# Substitutions in a nanobody modelled against a methyltransferase DNA-binding domain

The starting design is a 112-residue nanobody (VHH) set against the methylated-DNA-[protein]-cysteine S-methyltransferase DNA binding domain-containing protein of Acidihalobacter. All structures and binding effects described here are computed, not measured.

Target sequence: MTSRLIGALPMPWATLGVHAESDRLTGLDWLTAESDVTPEGGPLTTTERVLLERCRSQIERYLQDPAQGFDLPLTEALGTPFQRRVWAALCAIPTGEVRSYGTLAAALGSGPRAVAQACRANPWALVVPCHRVVSSNGWGGYGGATDTDSRLLRVKRAILAHEGATVQAHSSSAS

Starting design: EVQLVESGGGLVQAGGSLRLSCVASGITGGRFFAAWYRQPPGNERDWVATIMSGGKVYADSVKGRFTVSRDNAKNTLYLQMNSLEPEDTATYYCWDRNHQIWGQGTLVTVSS

Numbering is sequential along each chain and follows no antibody scheme. The binder's framework residues Y37 and W47, with M52 and V57 of CDR2, lie against an alanine-rich helical surface of the target that includes R85, A88, A89, C91 and A92. CDR3 reaches the neighbouring loops, where binder W95 rests on target A92 and P94, and binder R97, N98 and Q100 hydrogen-bond to the target's backbone. Every substitution below is in the binder and is made on the best design so far.

1. N98->D changes a CDR3 residue that forms a backbone hydrogen bond with target G69 and lies against target D71. In the prediction, it seems to diminish affinity, and it is dropped. The variant has no reliable pose, but repulsion between the new carboxylate and D71 is a plausible cause.

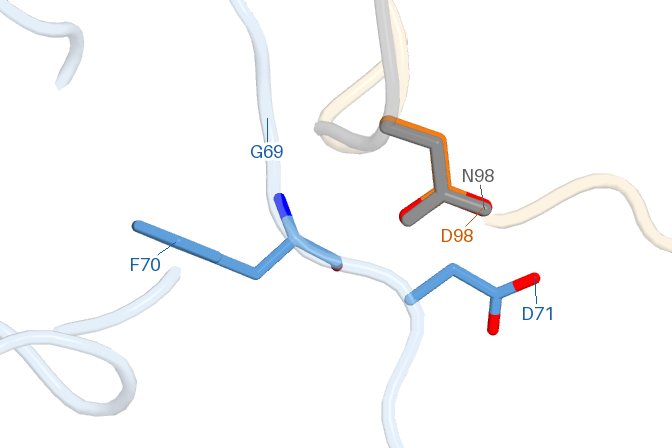
N98->D near target G69, F70 and D71, with the old side chain in gray, the new one in orange and target residues in blue. Here and below, any dashes link polar atoms that lie close in one sampled model; only those that persist from model to model count as bonds in the text.

2. G30->N adds a side chain at a CDR1 position with no stable target contact. This binder is predicted to match the starting design, which is retained. The asparagine finds no partner either, and binder Q100 loses its packing against target T95 at no evident cost.

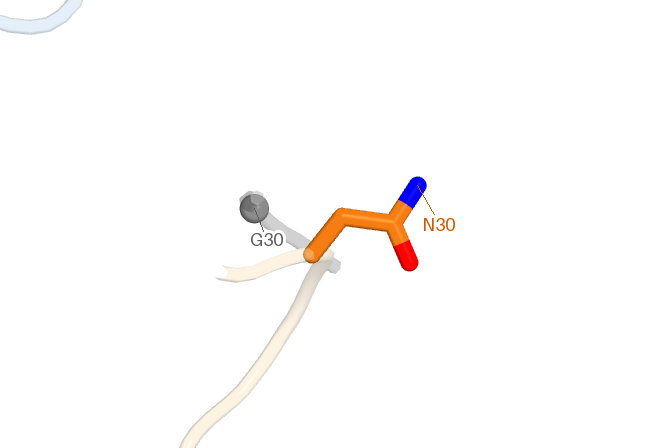
G30->N, with the old binder overlaid on the new pose and no target residue close enough to draw.

3. S53->N and Q100->Y come together. S53, in CDR2, grazes target E76, while Q100, in CDR3, lies against target A67 and T95 and hydrogen-bonds to the latter. All told, the variant is predicted to bind much more weakly and is discarded. No dependable pose emerges. The bulky tyrosine may be unable to reproduce the glutamine's hydrogen bonds, though neither substitution is tested alone.

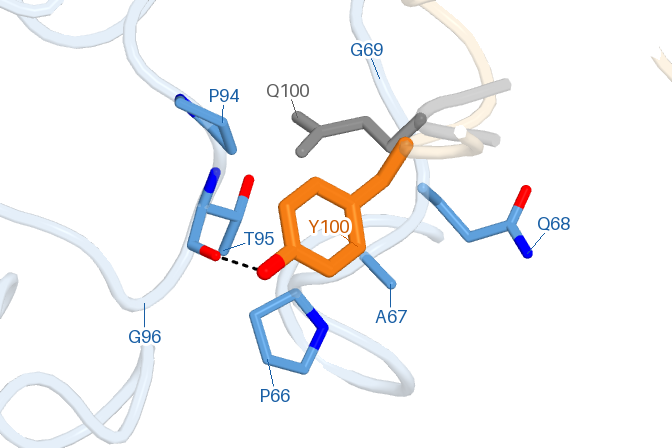
Q100->Y among target residues P66 to G69 and P94 to G96.

4. V57->A shortens a side chain lying on target R85 and A88. R97->M replaces one that touches target C91 and hydrogen-bonds to the backbone of target F70 and V127. The pair seems to diminish predicted affinity sharply and is dropped. The binder cannot be placed with confidence. Methionine lacks arginine's side-chain hydrogen-bond donors, a possible cause that this pairing cannot isolate.

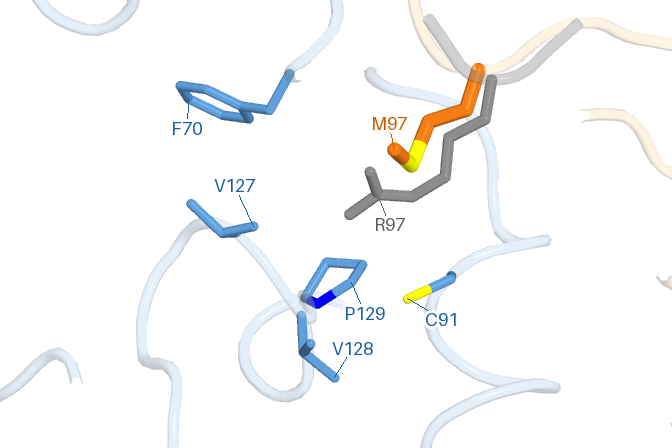
R97->M, overlaid on the earlier design's pose, near target F70, C91 and V127 to P129.

5. G54->H, at a CDR2 position that skims target E76, accompanies N98->D beside target G69 and D71. This binder is expected to underperform the starting design and is set aside. Its pose is uncertain. Since N98->D alone gives a similar loss, the histidine need not be responsible.

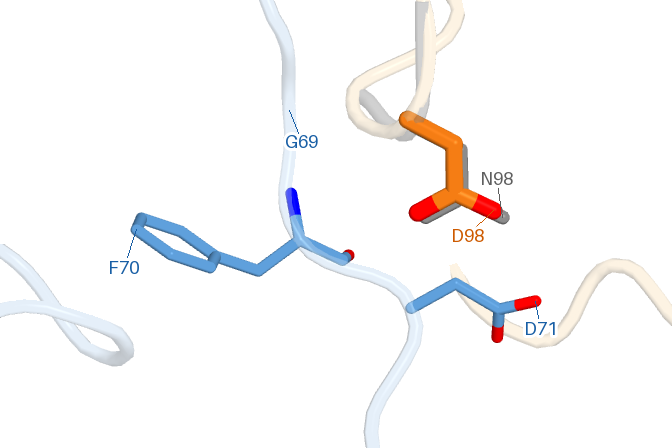
N98->D beside target G69, F70 and D71.

6. G55->T alters a CDR2 glycine that makes no lasting target contact. Overall, the variant is predicted to bind much more strongly, and it becomes the best design so far. The threonine packs against target R84, although binder Y58 loses its backbone hydrogen bond to target R85 and binder Q100 its packing on target T95. The gain probably comes from covering more of the helix, and perhaps from a stiffer loop.

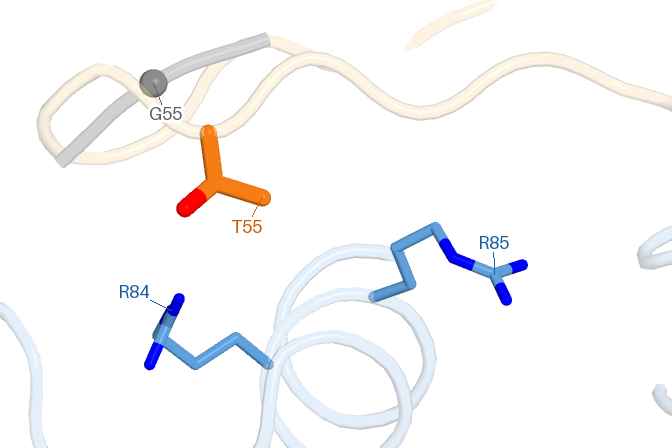
G55->T next to target R84 and R85.

7. V57->I enlarges the side chain resting on target R85 and A88. It appears to lower computed affinity and is not kept. The isoleucine retains both neighbours and also reaches target A89 and L108. Wider contact is therefore no guarantee of improvement, and the extra bulk may crowd the helix.

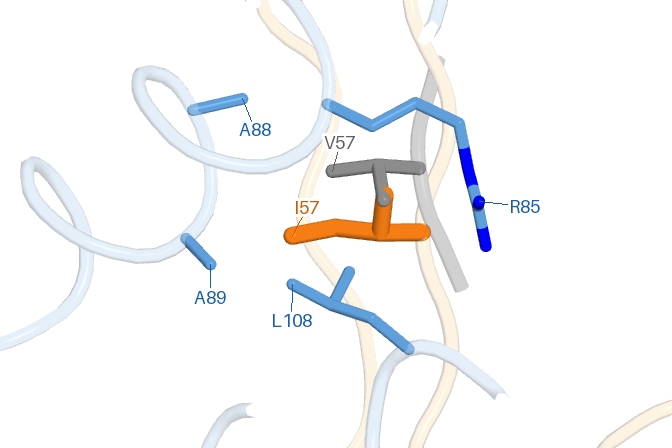
V57->I against target R85, A88, A89 and L108.

8. R97->Y and N98->R alter adjacent CDR3 residues. In the best design so far, R97 touches target C91 and bonds to the backbone of target V127, while N98 lies on target D71. This binder is predicted to fall far short and is discarded. It has no convincing pose. A rigid aromatic ring is probably a poor substitute for arginine's long, hydrogen-bonding reach.

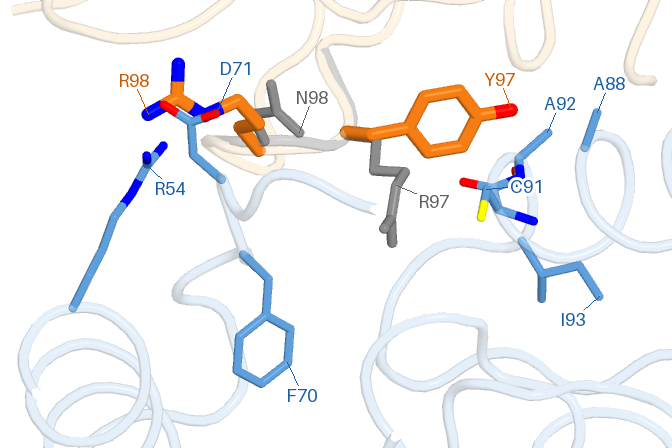
R97->Y and N98->R, overlaid on the earlier design's pose, with target residues including F70, D71, C91 and A92.

9. K56->E reverses the charge of a CDR2 residue with no settled contact, and V57->A trims its neighbour on target R85 and A88. Taken together, they give a variant predicted to bind more strongly, and both are carried forward. E56 just brushes R85, and A57 packs on R85 alone. A negative charge may suit this arginine-bearing surface, and a small residue may ease the fit, but their shares cannot be separated. The result also points to R97->M as the likelier problem in variant 4.

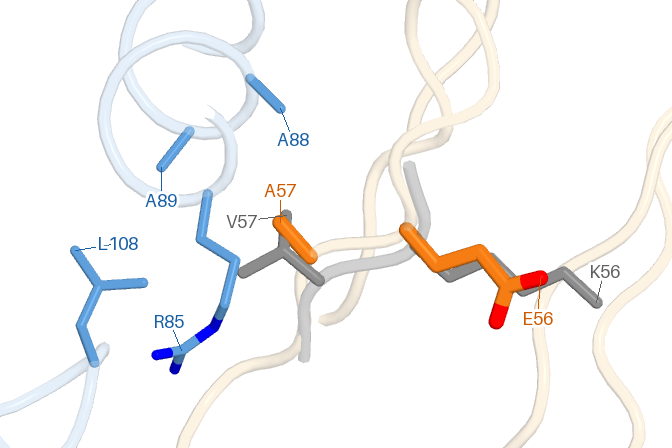
K56->E and V57->A near target R85, A88, A89 and L108.

10. T55->S removes a methyl group from the residue on target R84. R97->Y replaces the arginine that here touches target C91 and bonds to the backbone of target F70 and V127. The pair seems to cut predicted affinity severely and is dropped. No trustworthy pose results. Loss of R97 is the common thread with variants 4 and 8, though the serine may contribute.

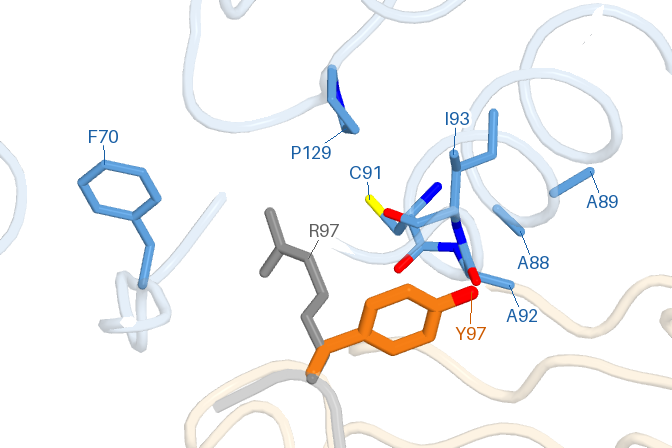
R97->Y, overlaid on the earlier design's pose, with target residues including F70, C91, A92 and P129.

11. G30->P constrains a CDR1 position that now grazes target D71. This binder is predicted to match the best design so far, which stays unchanged. The proline makes no stable contact. Elsewhere, binder D60 gains packing on target L108 and binder N98 loses it on target D71. Position 30 appears peripheral to the interface.

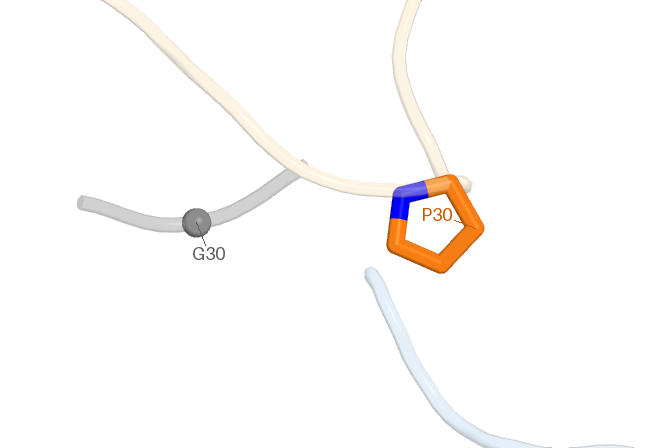
G30->P, with the old binder overlaid on the new pose and no target residue within drawing range.

12. R97->Y and N98->R return, now alongside E56 and A57. The original residues contact target F70, C91 and V127, and target D71, respectively. All told, the variant is expected to bind far more weakly and is discarded. The pose is again unresolved, suggesting that the changes in CDR2 cannot compensate for this disruption of CDR3.

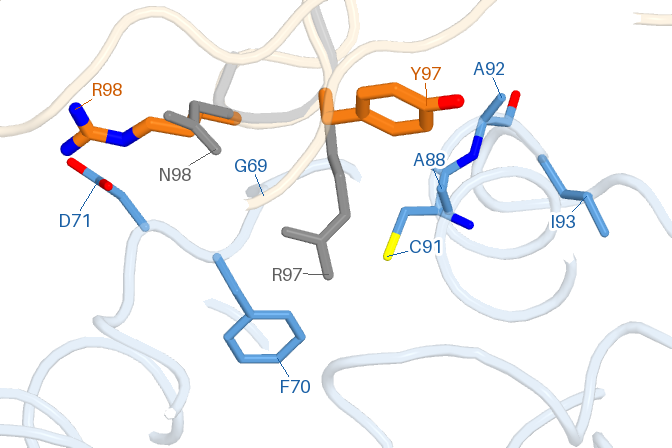
R97->Y and N98->R, overlaid on the earlier design's pose, with target residues including G69, F70, D71 and C91.

13. W95->M replaces the CDR3 ring lying across target A92 and P94. It seems to diminish modelled affinity greatly and is not kept. Methionine holds A92 but loses P94, while binder D60 and N98 shift contacts as in variant 11. A slender, flexible chain probably cannot replace the broad face that tryptophan offers the proline.

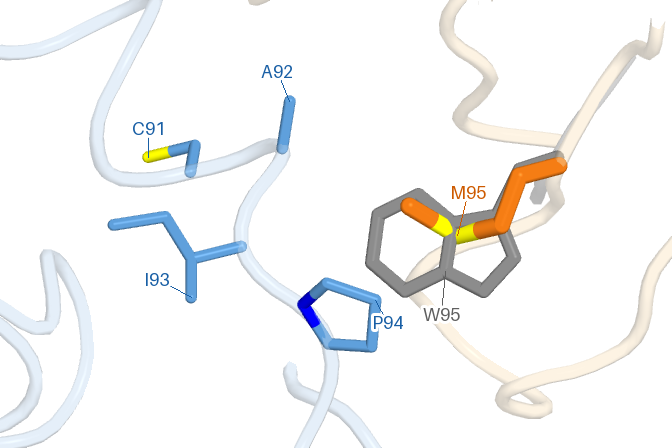
W95->M beside target C91, A92, I93 and P94.

14. S53->E changes a residue skimming target L74 and E76, and N98->G removes the side chain on target D71. This binder is predicted to perform about as well as the best design so far and is not adopted. E53 packs against E76 despite their like charges, and G98 forms a backbone hydrogen bond with target G69. The asparagine side chain may be dispensable, unless the two effects cancel.

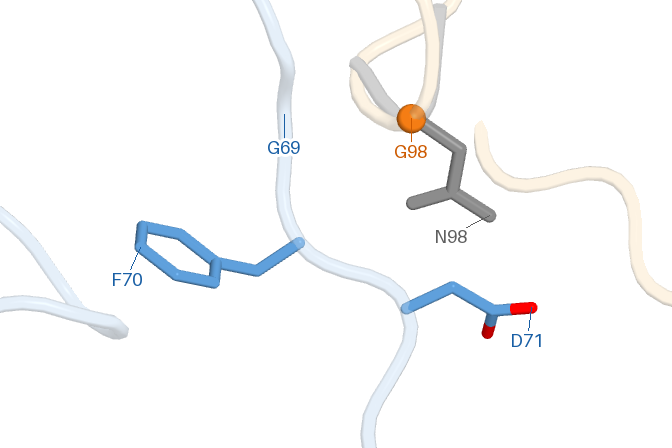
N98->G near target G69, F70 and D71.

15. G30->N, at the fringe of target D71, accompanies M52->V, which shortens a CDR2 residue on target A88 and C91. Overall, the variant is predicted to bind no differently, and neither substitution is kept. N30 has no stable partner, V52 retains only A88, and binder N98 loses its packing on D71. The methionine's reach to C91 appears unnecessary here.

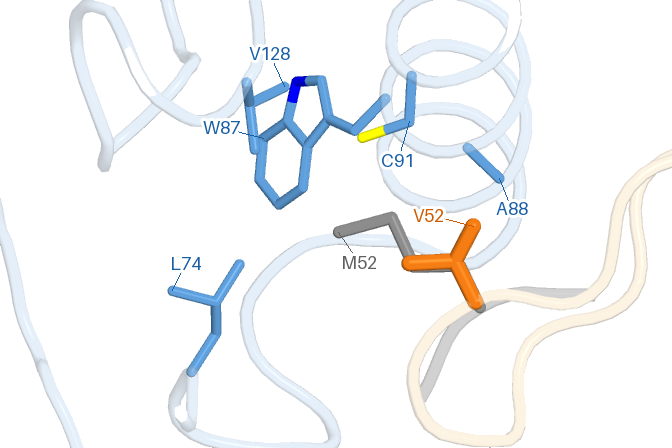
M52->V among target L74, W87, A88, C91 and V128.

16. F33->V shrinks a CDR1 residue that in this design packs on target C91, and N98->K places a positive charge where asparagine touches target D71. The pair seems to enhance predicted affinity, and both are carried forward. V33 keeps the C91 contact. K98 packs on D71, forms a salt bridge with it and bonds to the backbone of target G69. Binder T50 and S53 gain hydrogen bonds to the target's A88 backbone and E76, respectively, and binder D60 meets target L108, while binder R31 loses a backbone bond to D71.

Charge pairing would fit the loss seen with aspartate at position 98, and the similarly positive arginine appears only alongside R97->Y. Still, the smaller V33 may share the credit.

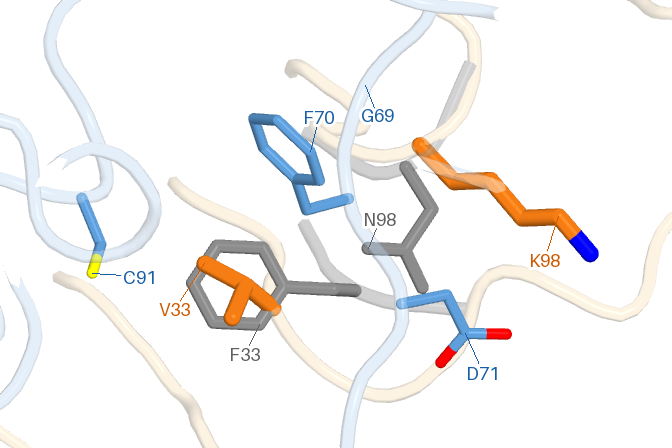
F33->V and N98->K with target G69, F70, D71 and C91.

17. A35->G removes a CDR1 methyl group that lightly touches target A92. This binder is predicted to underperform the best design so far and is dropped. G35 has no stable contact. Binder W47 gains packing on A92, but binder W95 loses target P94, so the methyl may help support the tryptophan's position.

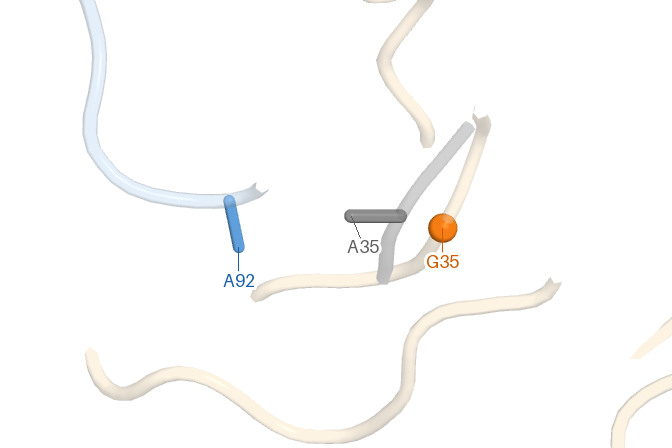
A35->G near target A92.

The best design overall is variant 16, carrying F33->V, G55->T, K56->E, V57->A and N98->K. It is predicted to bind far more strongly than the starting design, with a confidently modelled interface.

Final design: EVQLVESGGGLVQAGGSLRLSCVASGITGGRFVAAWYRQPPGNERDWVATIMSGTEAYADSVKGRFTVSRDNAKNTLYLQMNSLEPEDTATYYCWDRKHQIWGQGTLVTVSS

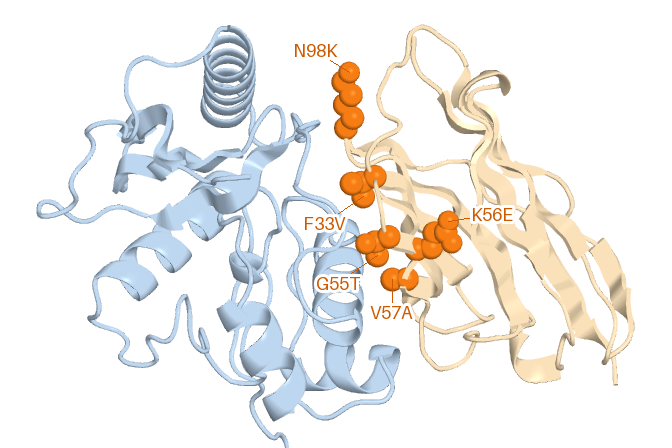
The final complex, with the target in pale blue, the binder in pale orange and side chains that differ from the start as orange spheres.

For this target, the predictions favor close nonpolar packing on the helical surface, bordered by polar contacts. Binder W95 supplies a broad aromatic face for target A92 to P94, probably helped by binder A35. Binder Y37, W47 and W102 also line this surface, though they are never varied. Near target R84 and R85, the favored CDR2 combination is threonine at 55, glutamate at 56 and a small residue at 57. Along the target's loops, it is arginine at binder position 97 to reach backbone groups, lysine at 98 to pair with target D71, and glutamine at 100 to bond with target T95. Only T55 and W95 among these preferences, along with A35, rest on single substitutions; the support for the others comes largely from pairs.

The predictions argue against replacing binder R97 or W95, placing an acid at 98, enlarging 57 to isoleucine or reducing 35 to glycine. Binder position 30 appears tolerant, and 52 seems to accept a shorter hydrophobic side chain.